The target was a GIY-YIG nuclease family protein from a Saprospiraceae bacterium.

Target sequence: MHINRLRPTKPQRRSRSPQDSHIYKVYILKCSDGRFYVGKTKNLDNRLERHRRGEVSFTASRLPFTLVTYIAFDDEWKAVQLQDFMLSYYQVFLVKKVFFN

Starting minibinder sequence: EEEEEAMKRFFLILLKAIKKGSKLIIEIRGKSATVRIEKDGKSITYTINSDSKTRFLDELERIVDQ

Here is the predicted structure of the unmutated complex.
Amino acid sequence: MHINRLRPTKPQRRSRSPQDSHIYKVYILKCSDGRFYVGKTKNLDNRLERHRRGEVSFTASRLPFTLVTYIAFDDEWKAVQLQDFMLSYYQVFLVKKVFFN
Amino acid sequence: EEEEEAMKRFFLILLKAIKKGSKLIIEIRGKSATVRIEKDGKSITYTINSDSKTRFLDELERIVDQ
């Protein structure tokens, strides 16, 4: 598994224009106990640093974590919808796995 | 509803990538998306259509299945 720090060490552009004030990232962390954290932020580097410092209770007790995915949107509503769905579906998925395994 | 099913399918594709040990970075802008898939220090970047939910999910799944 690749561990991505997401701190920029150098400016990097893909084939897209910068829109920093309108970029929303939904991200998924895999914690040391195998559980997942789903978050949304406009600044993933800063948010990950807060996780690493133990400032987020869910992940603070489950360090270290790995960033396994993020999805960047230019529309906050889309990011909110995805986060809300993942949180709802993730809880249902966990219950089914525990109950039927 | 159609929106809920599309999001469920999307989440299942993401879980498949995670199970395969891949890191998936998706940037959706307007009617297109870039998808970077990373494994073992190597990465490949694709540009796919994000205007249609069905086509987006079909193309994303093909990327993950490779």

Nothing here was measured for binding; all structures and outcomes are computed predictions.

## Mutant 1: K23L

K23, on the binder's first strand, lay against target L67. K23L was expected to weaken binding, so the starting design remained the parent sequence. The leucine kept L67 and also reached target V68, but the added hydrophobic contact did not help. Lysine may suit a partly exposed site, since its stem can touch L67 while its charge stays in water.

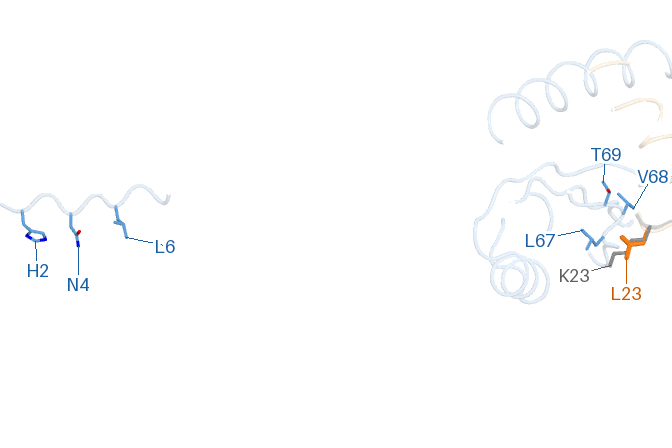
K23L near target L67, V68 and T69, with the old side chain gray, the new one orange and target residues blue. Throughout, dashed lines are the polar contacts of just the one model drawn; the text counts only contacts that most of the models share.

## Mutant 2: L14A, R36W

Binder L14, in the helix, grazed target I28, T69, I71 and M86, while R36, on the second strand, had no stable target contact. The pair was predicted to make the binder far less potent at binding than the parent sequence, and was dropped. No reliable placement on the target emerged. Alanine may have left a cavity, but the bulky tryptophan could also have contributed.

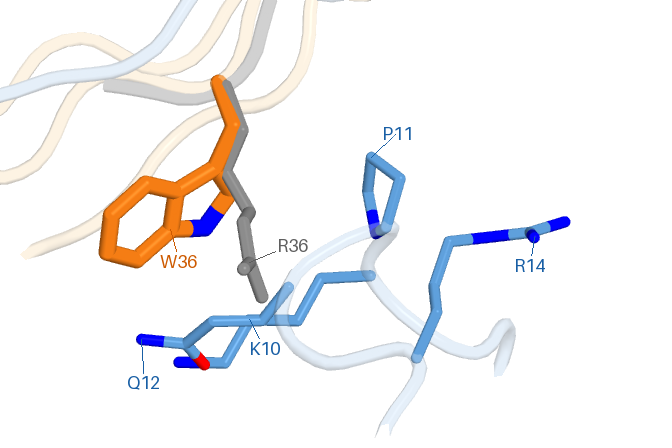
R36W with target K10, P11, Q12 and R14.

## Mutant 3: F11D

The binder's helical F11 rested against target M86, Y89 and Y90. In silico, F11D lowered affinity sharply, and it was discarded. The model could not settle on a bound arrangement. As a lone substitution, this one was informative: aspartate probably both removed a large hydrophobic surface and put a charge where shedding water is costly.

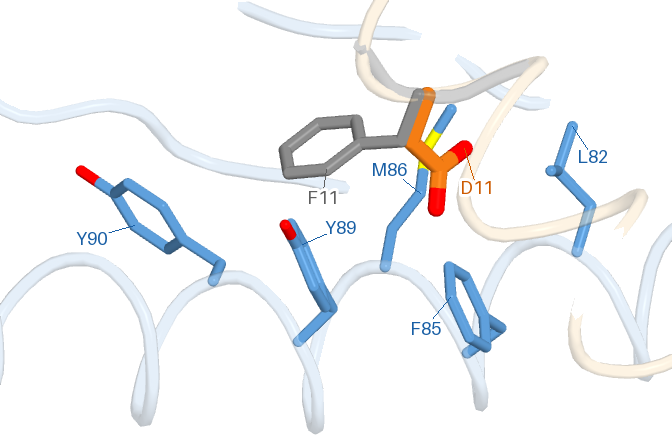
F11D, laid onto the earlier design's pose, with target M86, Y89 and Y90.

## Mutant 4: E3K, L12E, I28F

In the binder's helix, E3 brushed target Q81 and L12 brushed target Y89. Binder I28, on the first strand, contacted target I71 and F73 and shared a backbone hydrogen bond with A72. Versus the parent sequence, this mutant was predicted to be the stronger binder, and it became the new parent.

K3 and E12 made no lasting target contact, while F28 kept all of isoleucine's partners. Its ring may have filled the space by target I71 and F73 better, though no substitution was tested alone.

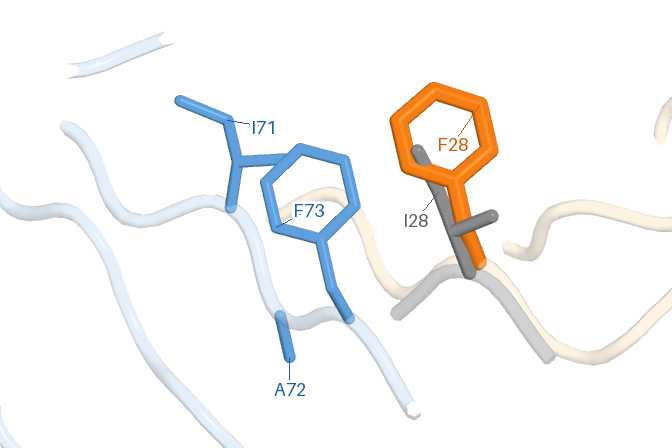
I28F beside target I71, A72 and F73.

## Mutant 5: F11A, K19E, F28Y, G30K

Binder F11 now touched target F85, M86 and F93, and helical K19 had no regular partner. F28 sat against target I71 and F73, and the backbone of loop residue G30 hydrogen-bonded to target D74. With these substitutions included, the binder was predicted to fall far short of the parent sequence, which was retained.

A11 touched target M86 and Y89, E19 stayed uninvolved, and Y28 kept the earlier contacts. K30 only skimmed target D74, despite their opposite charges. Losing the ring at 11 and glycine's hydrogen bond were both plausible costs.

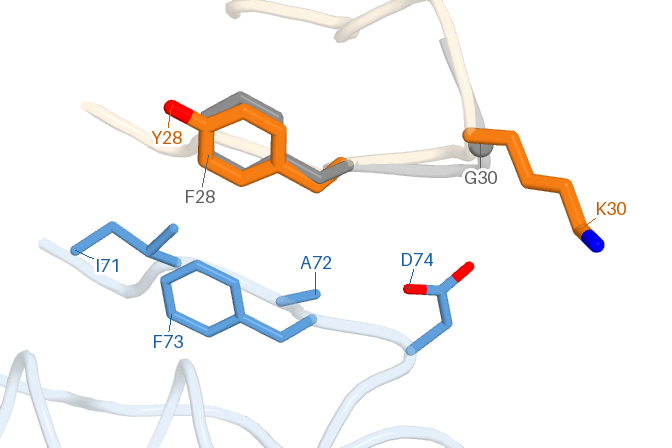
F28Y and G30K with target I71, F73 and D74.

## Mutant 6: E4K, F28H

E4, early in the binder's helix, leaned on and hydrogen-bonded to target Y89, while F28 contacted target I71 and F73. The mutant's predicted affinity was lower than that of the parent sequence, and it was set aside. K4 merely brushed target F85. H28 kept target F73 and the A72 backbone bond but lost I71, perhaps because histidine is smaller and more polar. Either substitution could have been responsible.

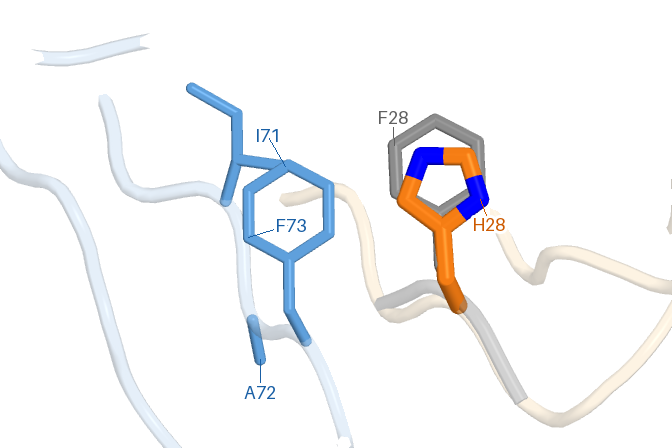
F28H beside target I71, A72 and F73.

## Mutant 7: M7F, I25R, E27S

The binder's helical M7 lay against target L82 and F85. On the first strand, I25 touched target Y70, and E27 hydrogen-bonded to Y70 and touched A72. These substitutions were expected to weaken binding greatly and were not kept.

The binder shifted on the target. F7 traded target L82 for Q81, R25 stayed on Y70, and S27 lost the hydrogen bond. Binder K23 left target L67, although E12 gained a hydrogen bond to target Y89. A rigid ring at 7 may have fitted poorly, and serine was probably too short to reach Y70.

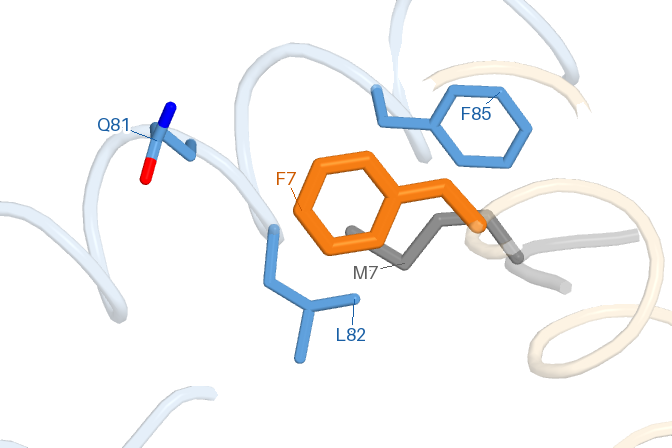
M7F with target Q81, L82 and F85.

## Mutant 8: L14F, L24F, E27D

Binder L14 lightly touched target I71 and M86. L24 paired its backbone with target V68 and Y70, and E27 hydrogen-bonded to target Y70. The model suggested that this combination would leave the binder far less potent at binding, so the parent sequence stayed.

F14 reached target I28, V68 and T69, but F24 exchanged its strand pairing for a backbone bond to target T69. The shorter D27 touched target A72 without bonding to Y70. Binder R29 gained target I23, while K23 lost target L67. The added rings may have pried the paired strands apart.

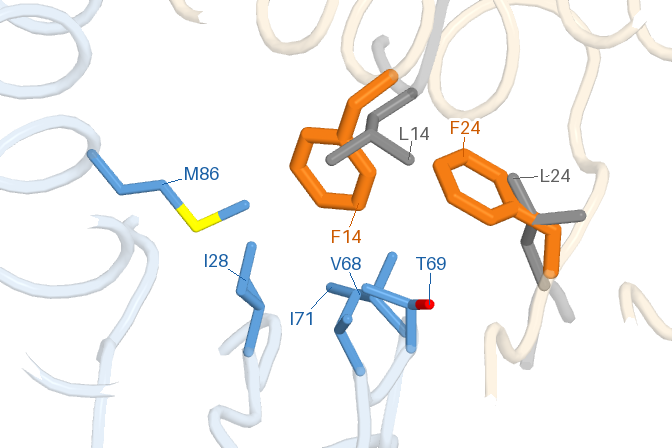
L14F and L24F with target I28, V68, T69 and I71.

## Mutant 9: I48L

I48, on the binder's third strand, had no consistent contact with the target. In silico, I48L raised affinity, and it joined the parent sequence. Leucine stayed off the target too, yet binder E12 gained a hydrogen bond to target Y89 and E27 settled against target Y70. The effect was presumably indirect, perhaps through the binder's own packing.

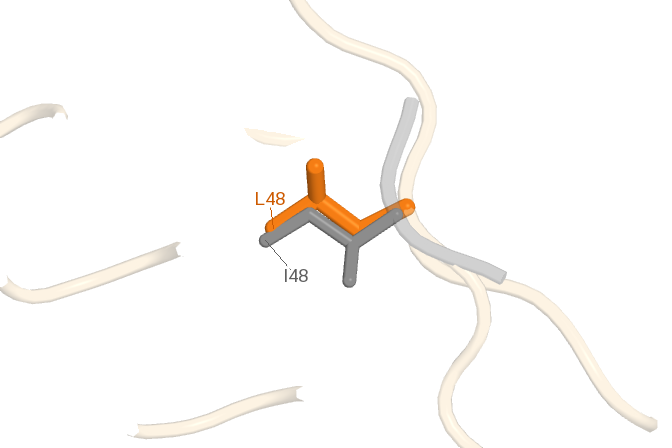
I48L, with no target residue close enough to be drawn.

## Mutant 10: L15G, L24W, I25D

The binder's helical L15 grazed target L94, L24 paired with target V68 and Y70, and I25 lay against Y70. Versus the parent sequence, this mutant was predicted to be much the weaker binder and was dropped. No trustworthy complex was obtained. Glycine tends to destabilize helices, aspartate suits strands poorly, and tryptophan may have crowded the pairing, so the cause remained open.

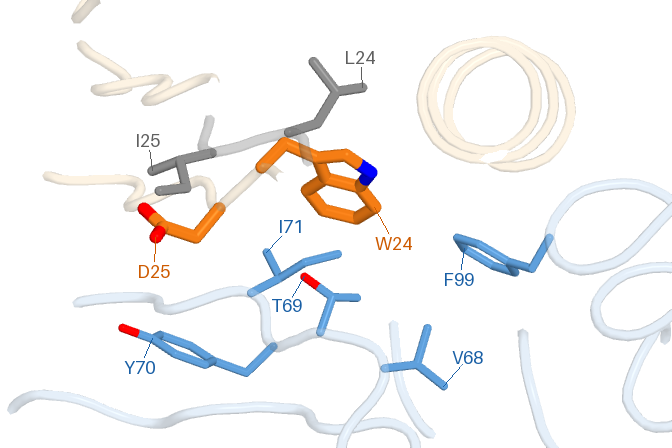
L24W and I25D with target V68, T69, Y70 and I71.

## Mutant 11: E4Q, E12K, F28Y

Binder E4 now only brushed target F85, E12 hydrogen-bonded to target Y89, and F28 contacted target I71 and F73. With all three substitutions, the binder was predicted to underperform the parent sequence, which carried on unchanged.

Q4 gained a hydrogen bond to target Y89 as K12 lost one, and Y28 kept its partners. Elsewhere, binder K8 left target Y89, E27 no longer rested on target Y70, and G30 lost its bond to target D74. Tyrosine's hydroxyl might have nudged the neighboring loop, but that was not isolated.

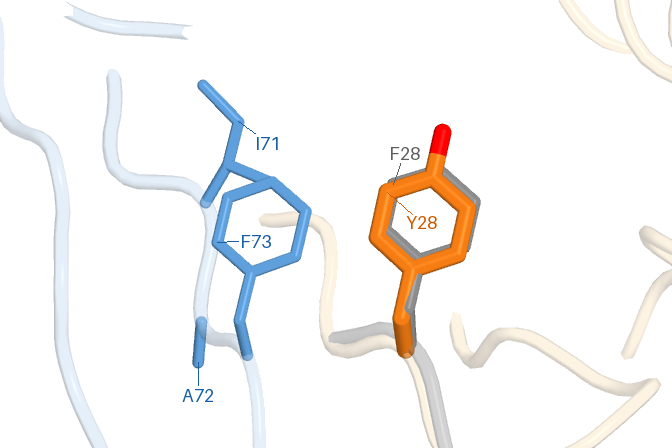
F28Y with target I71, A72 and F73, the old binder laid onto the new pose.

## Mutant 12: M7F, K8V, F10E, L15G

Along the binder's helix, M7 touched target Q81, L82 and F85, and K8 touched target F85 and Y89. F10 lay against target I71 and L82, and L15 grazed target L94. Predicted affinity was far lower than for the parent sequence, and the mutant was discarded.

F7 kept its partners, V8 held only target F85, E10 hardly reached target I71, and G15 made no steady contact. Binder L14 gained target T69, but F11 and E12 lost target Y89, and I18 lost target F36. A charge facing a hydrophobic patch, plus a helix-weakening glycine, likely loosened the helix's fit.

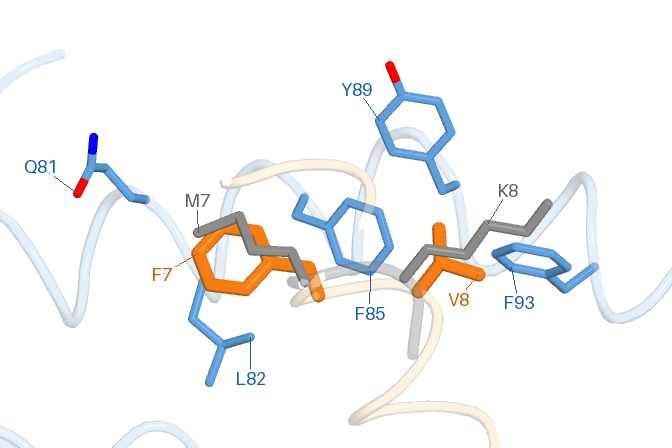
M7F and K8V with target Q81, L82, F85 and Y89.

## Mutant 13: F10S, I18F, F28H

Binder F10 and F28 both touched target I71, along with L82 and F73 respectively. I18, late in the helix, contacted target F36 and V68. The substitutions were expected to weaken binding severely and were not adopted.

S10 lost its contacts, H28 again lost target I71, and F18 swapped target F36 for K30. Binder F11 moved from target F85 to I28, L14 gained target T69, and L24 lost its strand pairing. Uncovering target I71 while adding bulk at 18 may have unseated the binder.

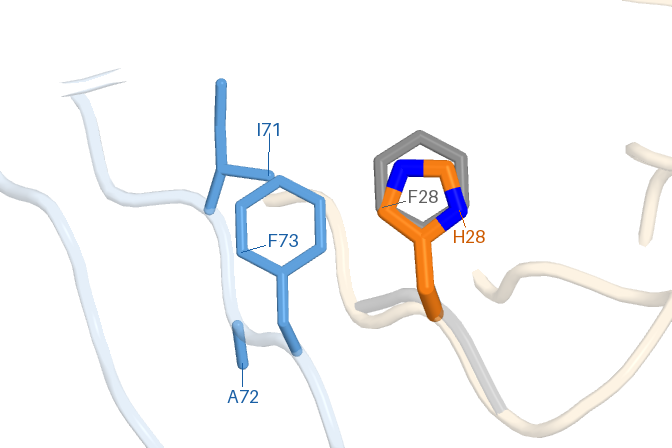
F28H with target I71, A72 and F73.

## Mutant 14: E4R, S32I

Binder E4 skimmed target F85, and S32, on the second strand, had no regular target partner. The pair was predicted to make the binder more potent at binding, and this mutant became the parent sequence. R4 lay more fully against target F85 and I32 stayed off the interface, while E27 stopped resting on target Y70. Arginine can stack on aromatic rings and isoleucine favors strands, so either might have helped.

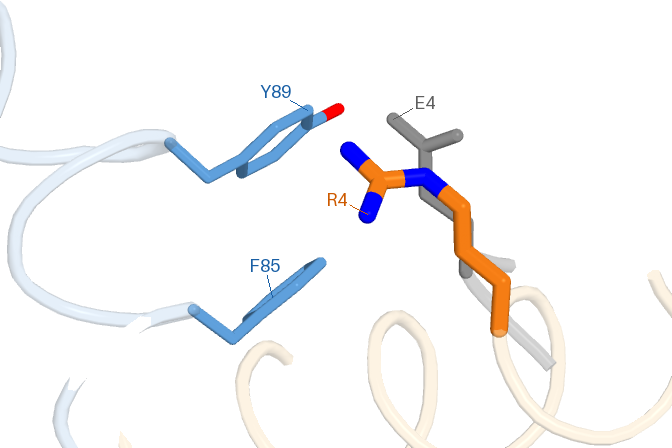
E4R near target F85 and Y89.

## Mutant 15: M7L, L14I, S22Y, I26V

Binder M7 touched target Q81 and F85, L14 grazed target I71 and M86, and loop residue S22 grazed target V68. I26 contacted target I71 and paired its backbone with Y70 and A72. In silico, these substitutions raised affinity, and all entered the parent sequence.

L7 added target L82, and I14 sat firmly against target T69 and I71. Y22 and V26 kept their predecessors' contacts. Binder E27 rested on target Y70 again, while L24 lost a backbone bond to target T69. Modest reshaping of the aliphatic side chains probably improved the fit, though the credit could not be divided.

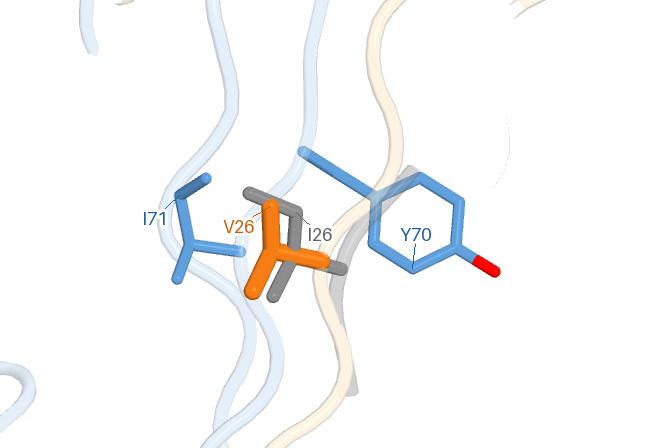
I26V beside target Y70 and I71.

## Mutant 16: L24F, V26I, R29Q

On the binder's first strand, L24 paired with target V68 and Y70, V26 with target Y70 and A72, and R29 brushed target I23 and D74. Versus the parent sequence, this mutant was predicted to bind far more weakly and was dropped.

F24 kept target V68 but bonded to and leaned on T69 instead of Y70. I26 kept valine's contacts, and Q29 grazed only target D74. Binder I14 lost target T69, and K23 lost target L67. As in mutant 8, L24F accompanied disturbed strand pairing, making it the leading suspect.

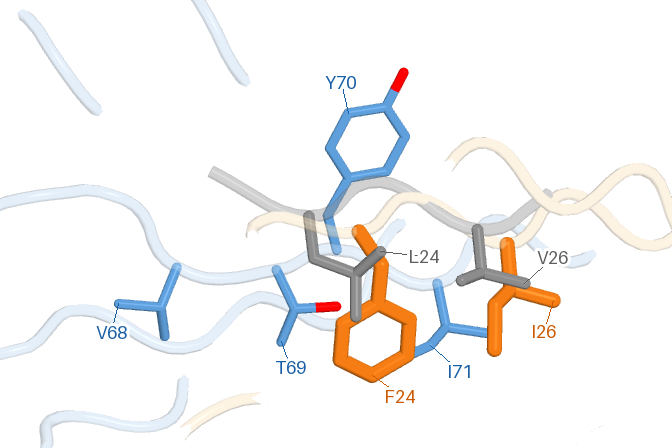
V26I and L24F with target V68, T69, Y70 and I71.

## Mutant 17: F11N, I18M, F28Q

Binder F11 contacted target F85, M86 and Y89, I18 contacted target F36 and V68, and F28 contacted target I71 and F73. Carrying these substitutions, the binder was expected to trail the parent sequence badly, so they were not kept.

N11 and M18 retained their neighbors, but Q28 and I14 both lost target I71. Binder K23 left target V68, and L24 gained a backbone bond to target T69. Polar amides probably could not replace the hydrophobic burial of the rings, even where they touched the same residues.

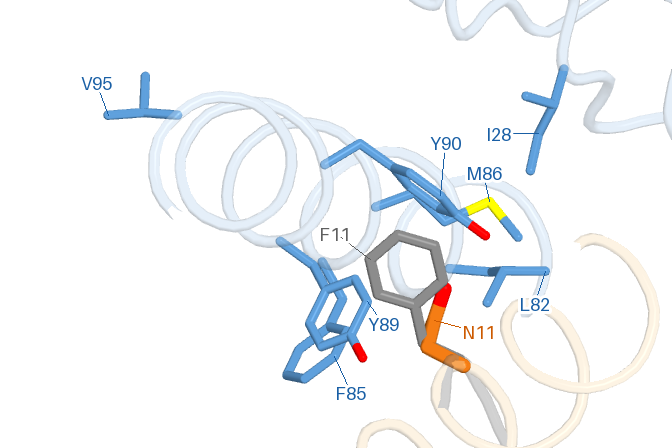
F11N with target F85, M86 and Y89.

## Mutant 18: F10N, L15K

Binder F10 lay against target I71 and L82, while L15 now had no persistent target contact. The mutant's computed affinity was far below that of the parent sequence, which stayed in place. The binder could not be positioned with confidence. Another polar replacement for F10 was a likely cause, although position 10 was never changed alone and L15K may have contributed.

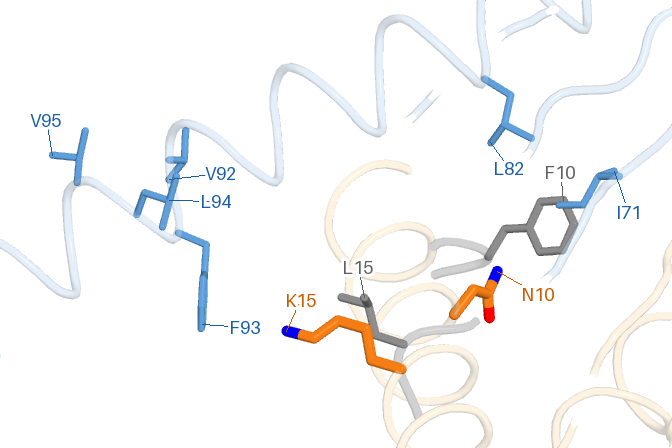
L15K and F10N with target I71, L82, F93 and L94.

## Mutant 19: R4Y, F11S, I14S, L24Q

Binder R4 now just brushed target F85, and F11 contacted target F85, M86 and Y89. I14 touched target T69 and I71, and L24 paired with target V68 and Y70. This set was expected to weaken binding drastically and was discarded. No dependable bound structure resulted, probably because so much of the binder's hydrophobic surface turned polar at once.

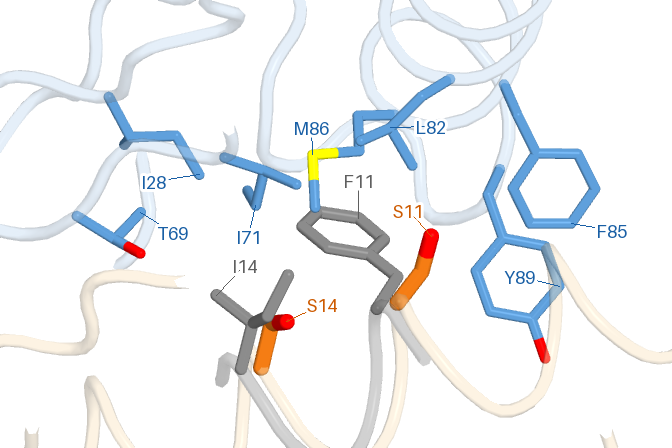
F11S and I14S with target T69, I71, F85, M86 and Y89.

## What the predictions favored

Mutant 15 was the best design, with a confidently modelled interface and much stronger predicted binding than the starting design. It carried E3K, E4R, M7L, L12E, L14I, S22Y, I26V, I28F, S32I and I48L.

Final sequence: EEKREALKRFFEIILKAIKKGYKLIVEFRGKIATVRIEKDGKSITYTLNSDSKTRFLDELERIVDQ

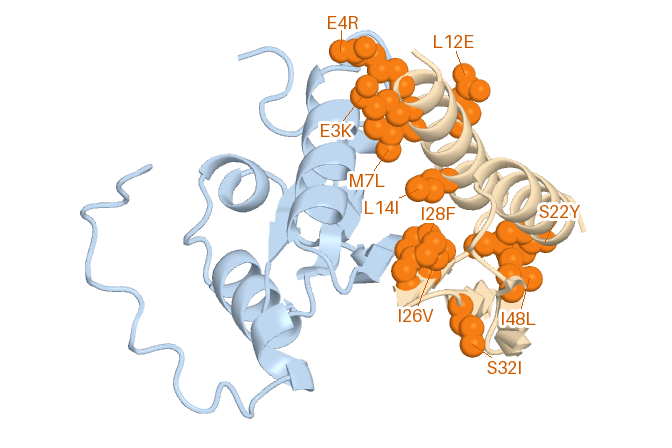
The final complex, with the target pale blue, the binder pale orange and side chains that differ from the start as orange spheres.

The predictions favored a binder strand paired with target V68, Y70 and A72 through the backbones of L24, V26 and F28. Along it, they favored leucine at 24, a branched hydrophobic residue at 25 and 26, and phenylalanine at 28 against target I71 and F73. K23 lay by target L67, E27 was long enough to hydrogen-bond to target Y70, and G30 bonded to target D74.

On the binder's helix, they favored phenylalanine at 10, facing target I71 and L82, and at 11, facing target F85, M86 and Y89. Medium-sized aliphatic residues suited 7, 14 and 18, covering target L82 and F85, T69 and I71, and F36 and V68 respectively.

The clearest thing to avoid was a charge at binder position 11. Small or polar residues at 10, 11 and 14, polar residues at 28, glycine at 15, and aromatic rings at 7, 14, 18 or 24 also accompanied weaker predicted binding, though only in combination with other substitutions.